Mutations at the interface between a nanobody and Betabaculovirus ORF006

The target is ORF006 from Betabaculovirus, possibly a single domain of it: MSTIAEPSVALDCHEQEIWTRICEMFTYLSRVDDMDEEQWRMIKVLSDGFIALMETSNKSQVLNVLYDLLYKYVERSQNYNDII

The starting binder is a nanobody, numbered sequentially along its chain: QVQLVESGGGLVQAGGSLRLSCAVSGRTSSRYDVGWFRQAPGKEREFVAGIDWSDGDTYVADSAKGRFTISRDNAKNSVYLQMDSLKPEDTALYYCAAGNVNVRLWQYLPGVVGYWGQGTQVTVSS

Co-folded model of the target and the binder:
Amino acid sequence: MSTIAEPSVALDCHEQEIWTRICEMFTYLSRVDDMDEEQWRMIKVLSDGFIALMETSNKSQVLNVLYDLLYKYVERSQNYNDII
Amino acid sequence: QVQLVESGGGLVQAGGSLRLSCAVSGRTSSRYDVGWFRQAPGKEREFVAGIDWSDGDTYVADSAKGRFTISRDNAKNSVYLQMDSLKPEDTALYYCAAGNVNVRLWQYLPGVVGYWGQGTQVTVSS
Repeated sequence: MSTIAEPSVALDCHEQEIWTRICEMFTYLSRVDDMDEEQWRMIKVLSDGFIALMETSNKSQVLNVLYDLLYKYVERSQNYNDII
Repeated sequence: QVQLVESGGGLVQAGGSLRLSCAVSGRTSSRYDVGWFRQAPGKEREFVAGIDWSDGDTYVADSAKGRFTISRDNAKNSVYLQMDSLKPEDTALYYCAAGNVNVRLWQYLPGVVGYWGQGTQVTVSS
């Protein structure tokens, strides 16, 4: 059974926008080729953070940290400025 | 840059077994997580099983736990789905999937799967 990602608790308007950007950044990263070993490891770390975010009740802090890490990583991968 | 070719589908009676194979090619493909989805007519594509490239851990959907086993043969660049105790509800088009986003996310965010095969049909008759 396929499950679309849903946060475990309700998000306000700003949190929902951040959540949407996080999902879009993961979608972008899923199509990037030619990653070095450190980039691959970073994707694994970010994926673990996303799973933890889905299970936490303190979502605002985790959302901002994950967004910042993903944005910096996407920027290093080039050509994703149009997401934001 | 990654290509996935599925094989091993077919017609089988309920209670039977099939082994699906996915040949994975491409320069960076050895670092991708690999797994399987399926889509029955009129239903959404759903996660079946996946294998984490880095540690070899496997993840199997609840509907297939205890019946399906995923494995990887690095020498052959192939991933296998062993399907045992097949039921008519397992009838679907089975797709190999690969991507750089951790396979643990695929059942929550199927849109993060980067590469898909063409699919191989599995039909389980009663």

All complexes described here are computed models, so every binding outcome is a prediction rather than a measurement.

The mutant N100Y+G114Y, in CDR3, is predicted to be tolerated, and the starting design remains the running best. Binder residue 100 gives up hydrogen bonds to the backbone of target Leu29 and Val32 and rests against target Asp33, while the new Tyr114 reaches target Arg31. Gains and losses may roughly cancel.

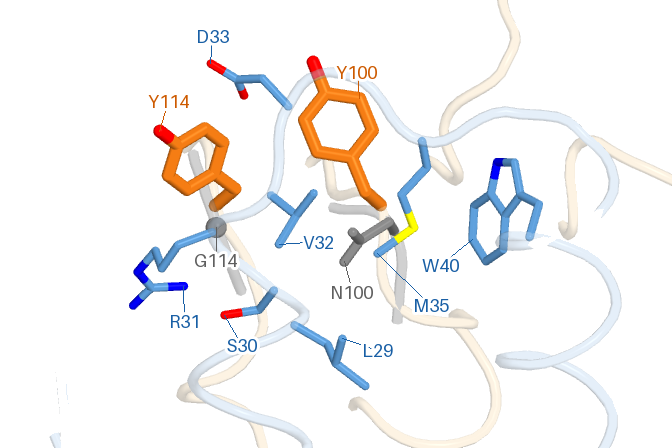
N100Y+G114Y near target Leu29, Arg31, Val32 and Asp33, with old side chains gray, new ones orange and target residues blue. In every panel, a dashed line is a polar contact in that particular model; only those that persist from model to model count as bonds in the text.

L105H, also in CDR3, is predicted to be damaging. The binder's leucine lies against target Phe26, Ser47, Phe50 and Ile51, whereas the mutant cannot be placed reliably. A polar imidazole probably suits this largely hydrophobic patch poorly.

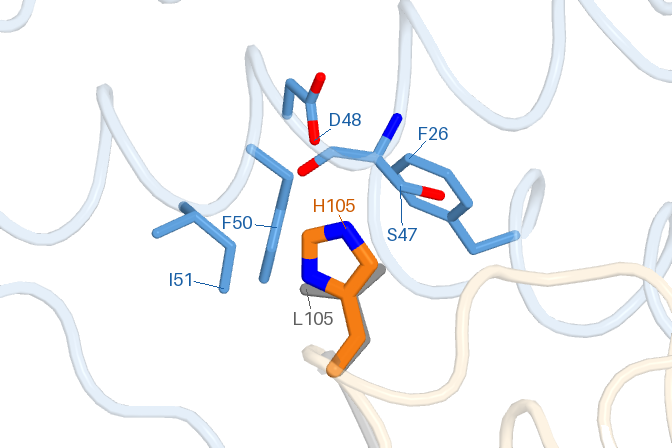
L105H laid onto the earlier pose, beside target Phe26, Phe50 and Ile51.

Damage is also predicted for D33Y+V101R+L105W. The mutations remove a CDR1 salt bridge to target Lys44 and put charge and bulk where the binder's Val101 and Leu105 meet target Phe26. No dependable pose emerges, and their effects cannot be separated.

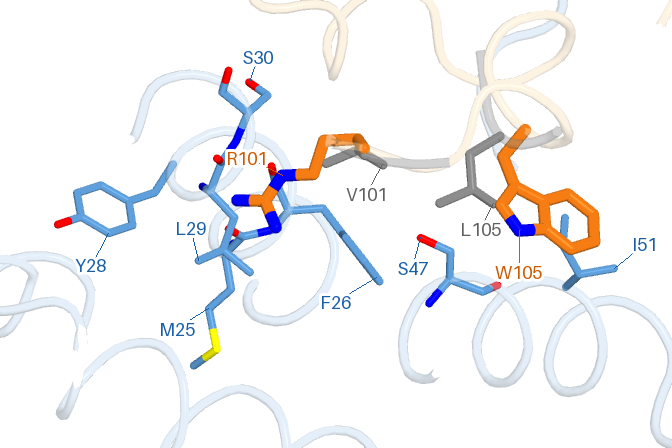
V101R+L105W laid onto the earlier pose, near target Phe26, Leu29 and Ile51.

For R104Y, in CDR3, the prediction is damaging. The binder's arginine forms a salt bridge with target Asp48 that neutral tyrosine cannot keep, although the mutant's placement is too uncertain to establish this as the cause.

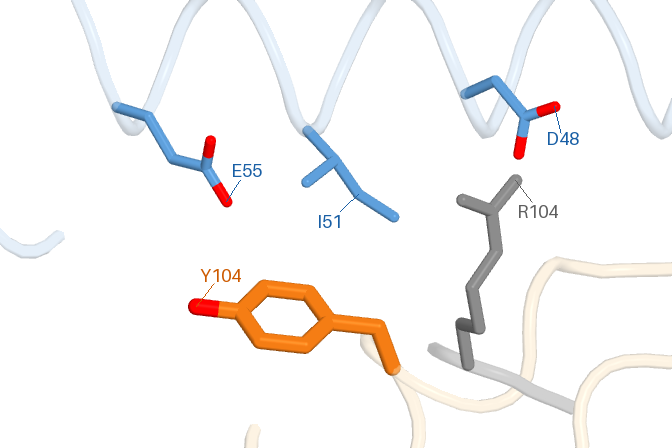
R104Y with target Asp48, Ile51 and Glu55.

The CDR2 mutation D52R is predicted to be damaging. Binder Asp52 pairs with target Lys44, and the mutant has no well-defined binding mode. Reversing the charge plausibly turns attraction into repulsion.

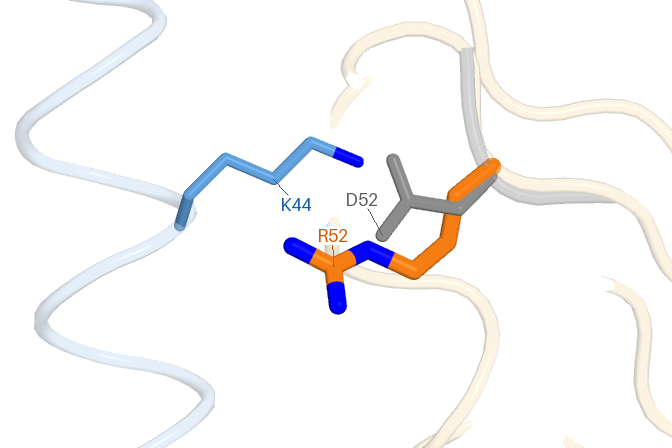
D52R laid onto the earlier pose, beside target Lys44.

V101F is predicted to be advantageous and becomes the running best. Valine at this CDR3 position touches target Phe26 and Ser30; phenylalanine keeps both and extends to target Leu29, Trp40 and Ile43. The larger ring appears to fill a hydrophobic hollow among the helices that valine leaves partly empty. Nearby, binder Asn102 gains a hydrogen bond to target Ser47, while binder Asn100 loses one to target Leu29.

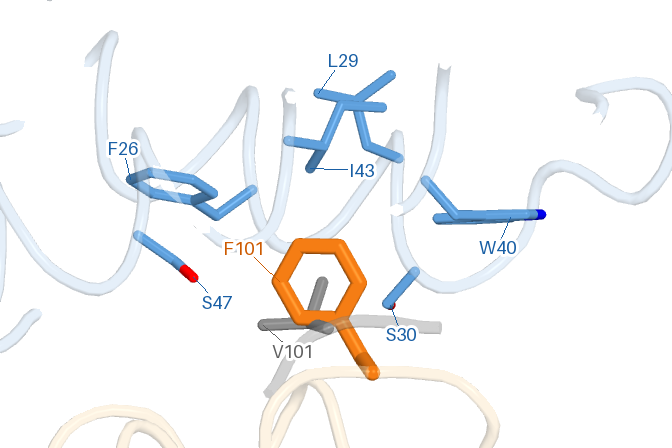
V101F among target Phe26, Leu29, Trp40 and Ile43.

On this background, L105Y is predicted to be severely damaging. The leucine's contacts with target Phe26, Phe50 and Ile51 give way to an uncertain pose. As with histidine, a flat ring bearing a polar group seems a poor substitute for an aliphatic chain.

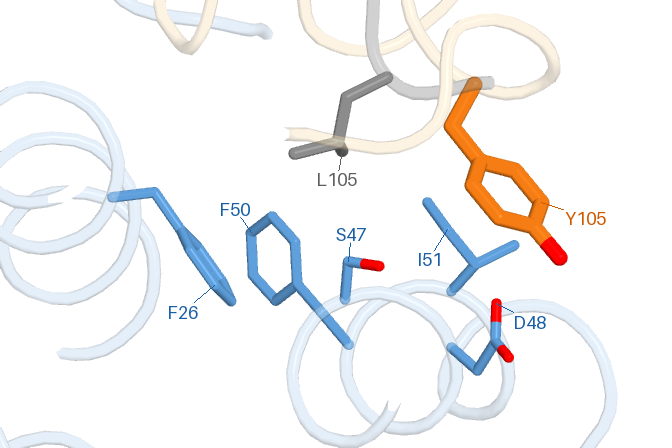
L105Y with target Phe26, Phe50 and Ile51.

Severe damage is likewise predicted for S54D+Y108Q+P110M, which yields no reliable complex. Of the original binder residues, only Tyr108 in CDR3 makes steady contacts, covering target Ile51 and Met54. Losing that cover is a plausible cause, though the added CDR2 charge or the loss of a loop-stiffening proline could contribute.

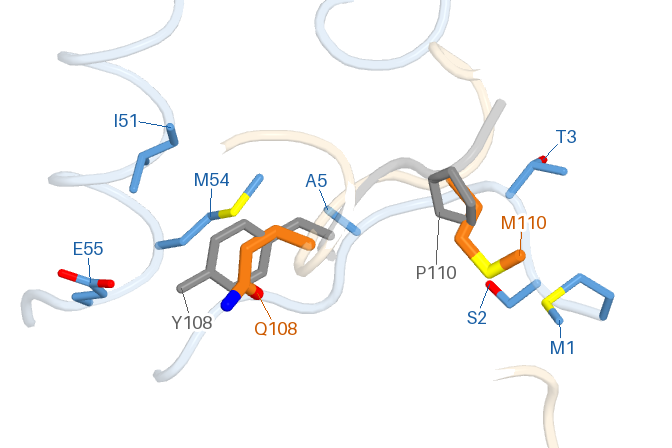
Y108Q+P110M near target Met1, Ser2, Ile51 and Met54.

The prediction for V112A is advantageous, and it joins V101F in the running best. The CDR3 valine sits against target Phe26 and Ser30, whereas alanine only grazes them and Thr27. Direct contacts do not explain the gain. A smaller residue may let the loop settle, as binder Asn100 now hydrogen-bonds to the backbone of target Val32.

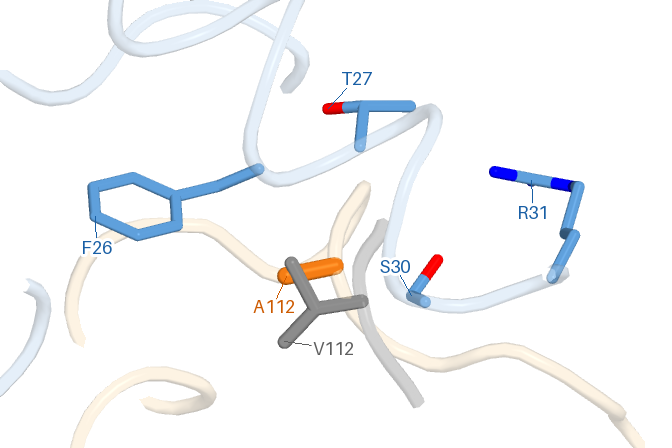
V112A beside target Phe26, Thr27 and Ser30.

A112N is predicted to be damaging. Unlike the lightly touching alanine, asparagine presses on target Phe26, and its backbone hydrogen-bonds to target Ser30. These added contacts may not repay the cost of fitting a larger, polar group into the site.

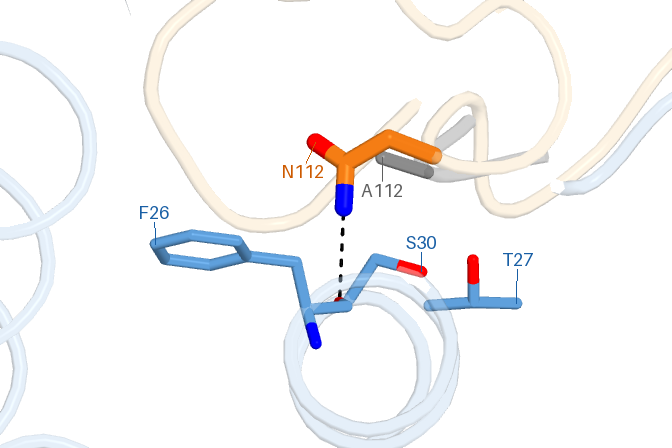
A112N beside target Phe26, Thr27 and Ser30.

The mutant L105F+G111N is predicted to be strongly damaging. Binder residue 105 keeps target Phe26 and Phe50 but exchanges Ile51 for Ser47. Binder residue 111 shifts its hydrogen bonding from target Ser2 to Thr3, and binder Asn102 loses its hold on target Ser47. Either mutation could be displacing CDR3.

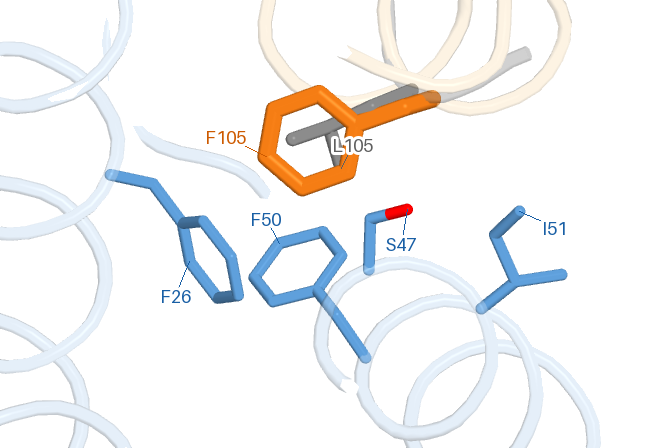
L105F with target Phe26, Ser47, Phe50 and Ile51.

For F101A+Y115L, heavy damage is predicted. Alanine merely brushes target Ser30 and Ile43, vacating the hollow that the ring occupies, and leucine cannot make the hydrogen bond from binder Tyr115 to target Asp33. The lost ring is the likelier cause, but this mutant does not isolate it.

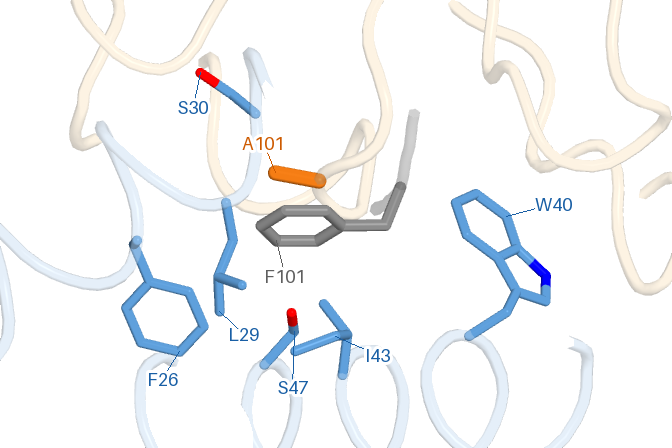
F101A among target Phe26, Leu29, Trp40 and Ile43.

F101P alone is predicted to be damaging. Proline retains contact with target Phe26, Trp40 and Ile43 but not Leu29, Ser30 or Ser47. Its small ring probably fills the hollow incompletely and may also constrain the binder's backbone.

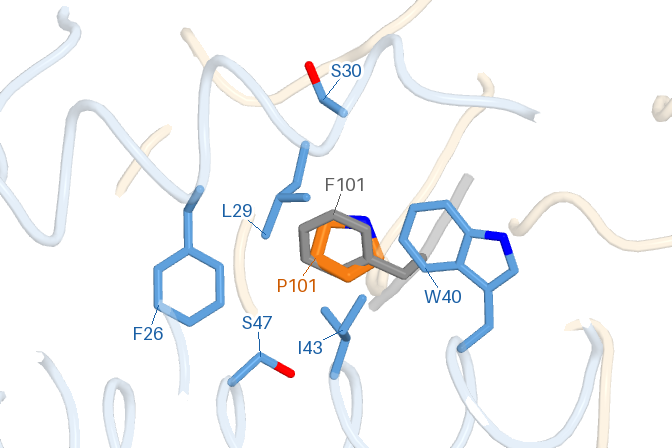
F101P among target Phe26, Leu29, Trp40 and Ile43.

L105I+Y108R is predicted to be highly damaging. Isoleucine reaches target Ser47 but loses Phe50, while arginine abandons the tyrosine's contacts with target Ile51 and Met54 for a salt bridge to Glu55. The new ion pair apparently cannot replace the hydrophobic contact lost across both positions.

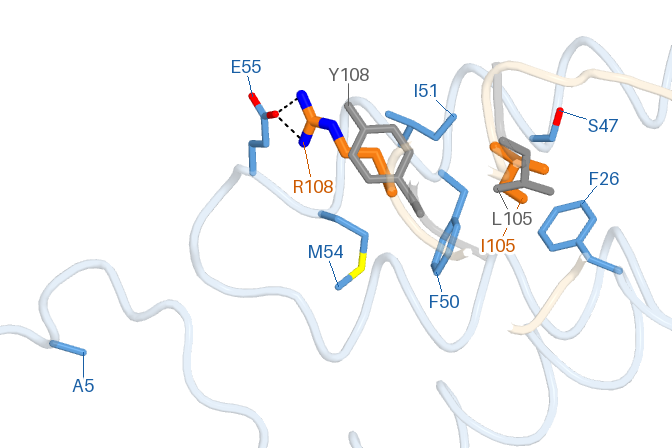
L105I+Y108R with target Phe50, Ile51, Met54 and Glu55.

A severely damaging effect is predicted for F101T+A112V+G114D. Of the phenylalanine's partners, threonine keeps only target Ser30. The restored valine meets target Phe26 and Ser30, and the aspartate forms a salt bridge with target Arg31. Undoing both earlier gains probably outweighs any benefit from that bridge.

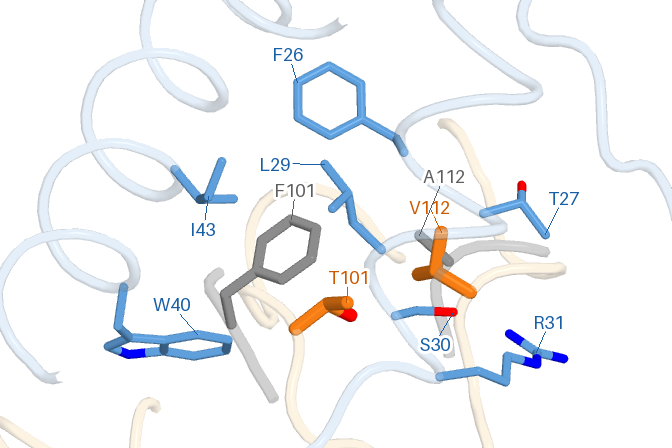
F101T+A112V near target Phe26, Ser30, Trp40 and Ile43.

W53R+G114R+Y115H is predicted to be advantageous, and all three mutations enter the running best. In CDR2, residue 53 trades contact with target Trp40 for a salt bridge to target Glu37. In CDR3, Arg114 lies along target Arg31 and pairs with target Asp33, where glycine scarcely touches the surface, while His115 loses the tyrosine's hydrogen bond to that aspartate. Better charge complementarity is a reasonable explanation, though no single mutation can be credited.

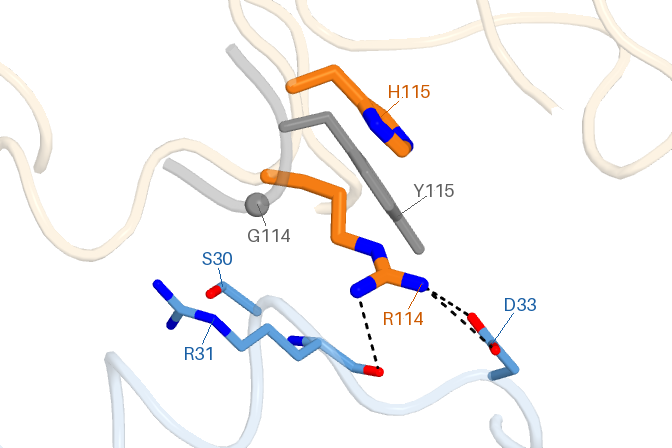
G114R+Y115H beside target Ser30, Arg31 and Asp33.

The pair R104D+G111A is predicted to be advantageous and is carried forward. Binder Ala111 keeps the glycine's backbone hydrogen bonds to target Ser2 and Arg31 and adds contact with target Thr3, while the backbone of binder Ala112 gains a hydrogen bond to target Ser30. Binder residue 104 still touches target Ile51, but its salt bridge with target Asp48 becomes a close approach of like charges, and binder Asp52 loses its bridge to target Lys44. The contacts explain the result only partly, and the aspartate may be a cost that the alanine offsets.

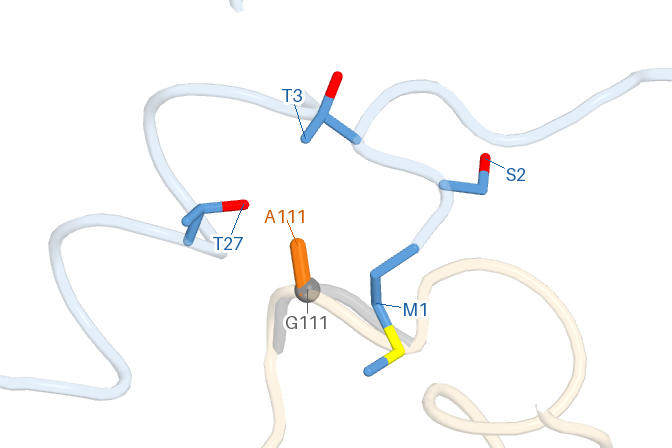
G111A near target Met1, Ser2, Thr3 and Thr27.

The overall best design, W53R+V101F+R104D+G111A+V112A+G114R+Y115H, has a confidently modeled interface and a large predicted advantage over the start: QVQLVESGGGLVQAGGSLRLSCAVSGRTSSRYDVGWFRQAPGKEREFVAGIDRSDGDTYVADSAKGRFTISRDNAKNSVYLQMDSLKPEDTALYYCAAGNFNVDLWQYLPAAVRHWGQGTQVTVSS

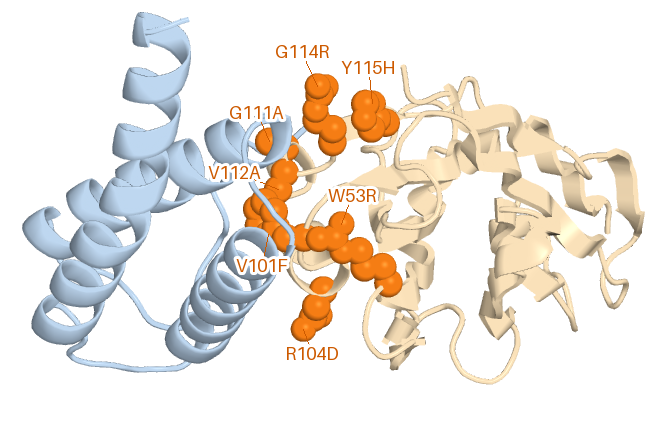
The final complex, with the target pale blue, the binder pale orange and side chains that differ from the start as orange spheres.

Against ORF006, the predictions favor a hydrophobic CDR3 core. Binder position 101 does best with a large nonpolar ring, phenylalanine, reaching target Phe26, Leu29, Trp40 and Ile43. Position 105 favors leucine against target Phe26, Phe50 and Ile51, and position 112 favors the small alanine. Binder Tyr108 covers target Ile51 and Met54 and seems worth keeping, although its replacements appear only alongside other mutations.

Around this core, the favored design hydrogen-bonds to target Ser47 and Asp48 through its Asn102, and to target Ser2, Ser30 and Arg31 through the backbone of its residues 111 to 113. Its arginines at 53 and 114, supported only as part of a combined mutant, pair with target Glu37 and Asp33. The starting salt bridges from binder positions 52 and 104 appear dispensable, yet arginine at 52 and tyrosine at 104 are disfavored. Above all, the predictions argue against shrinking residue 101, replacing Leu105 or enlarging residue 112 in the binder, and against giving up hydrophobic contact for a new salt bridge.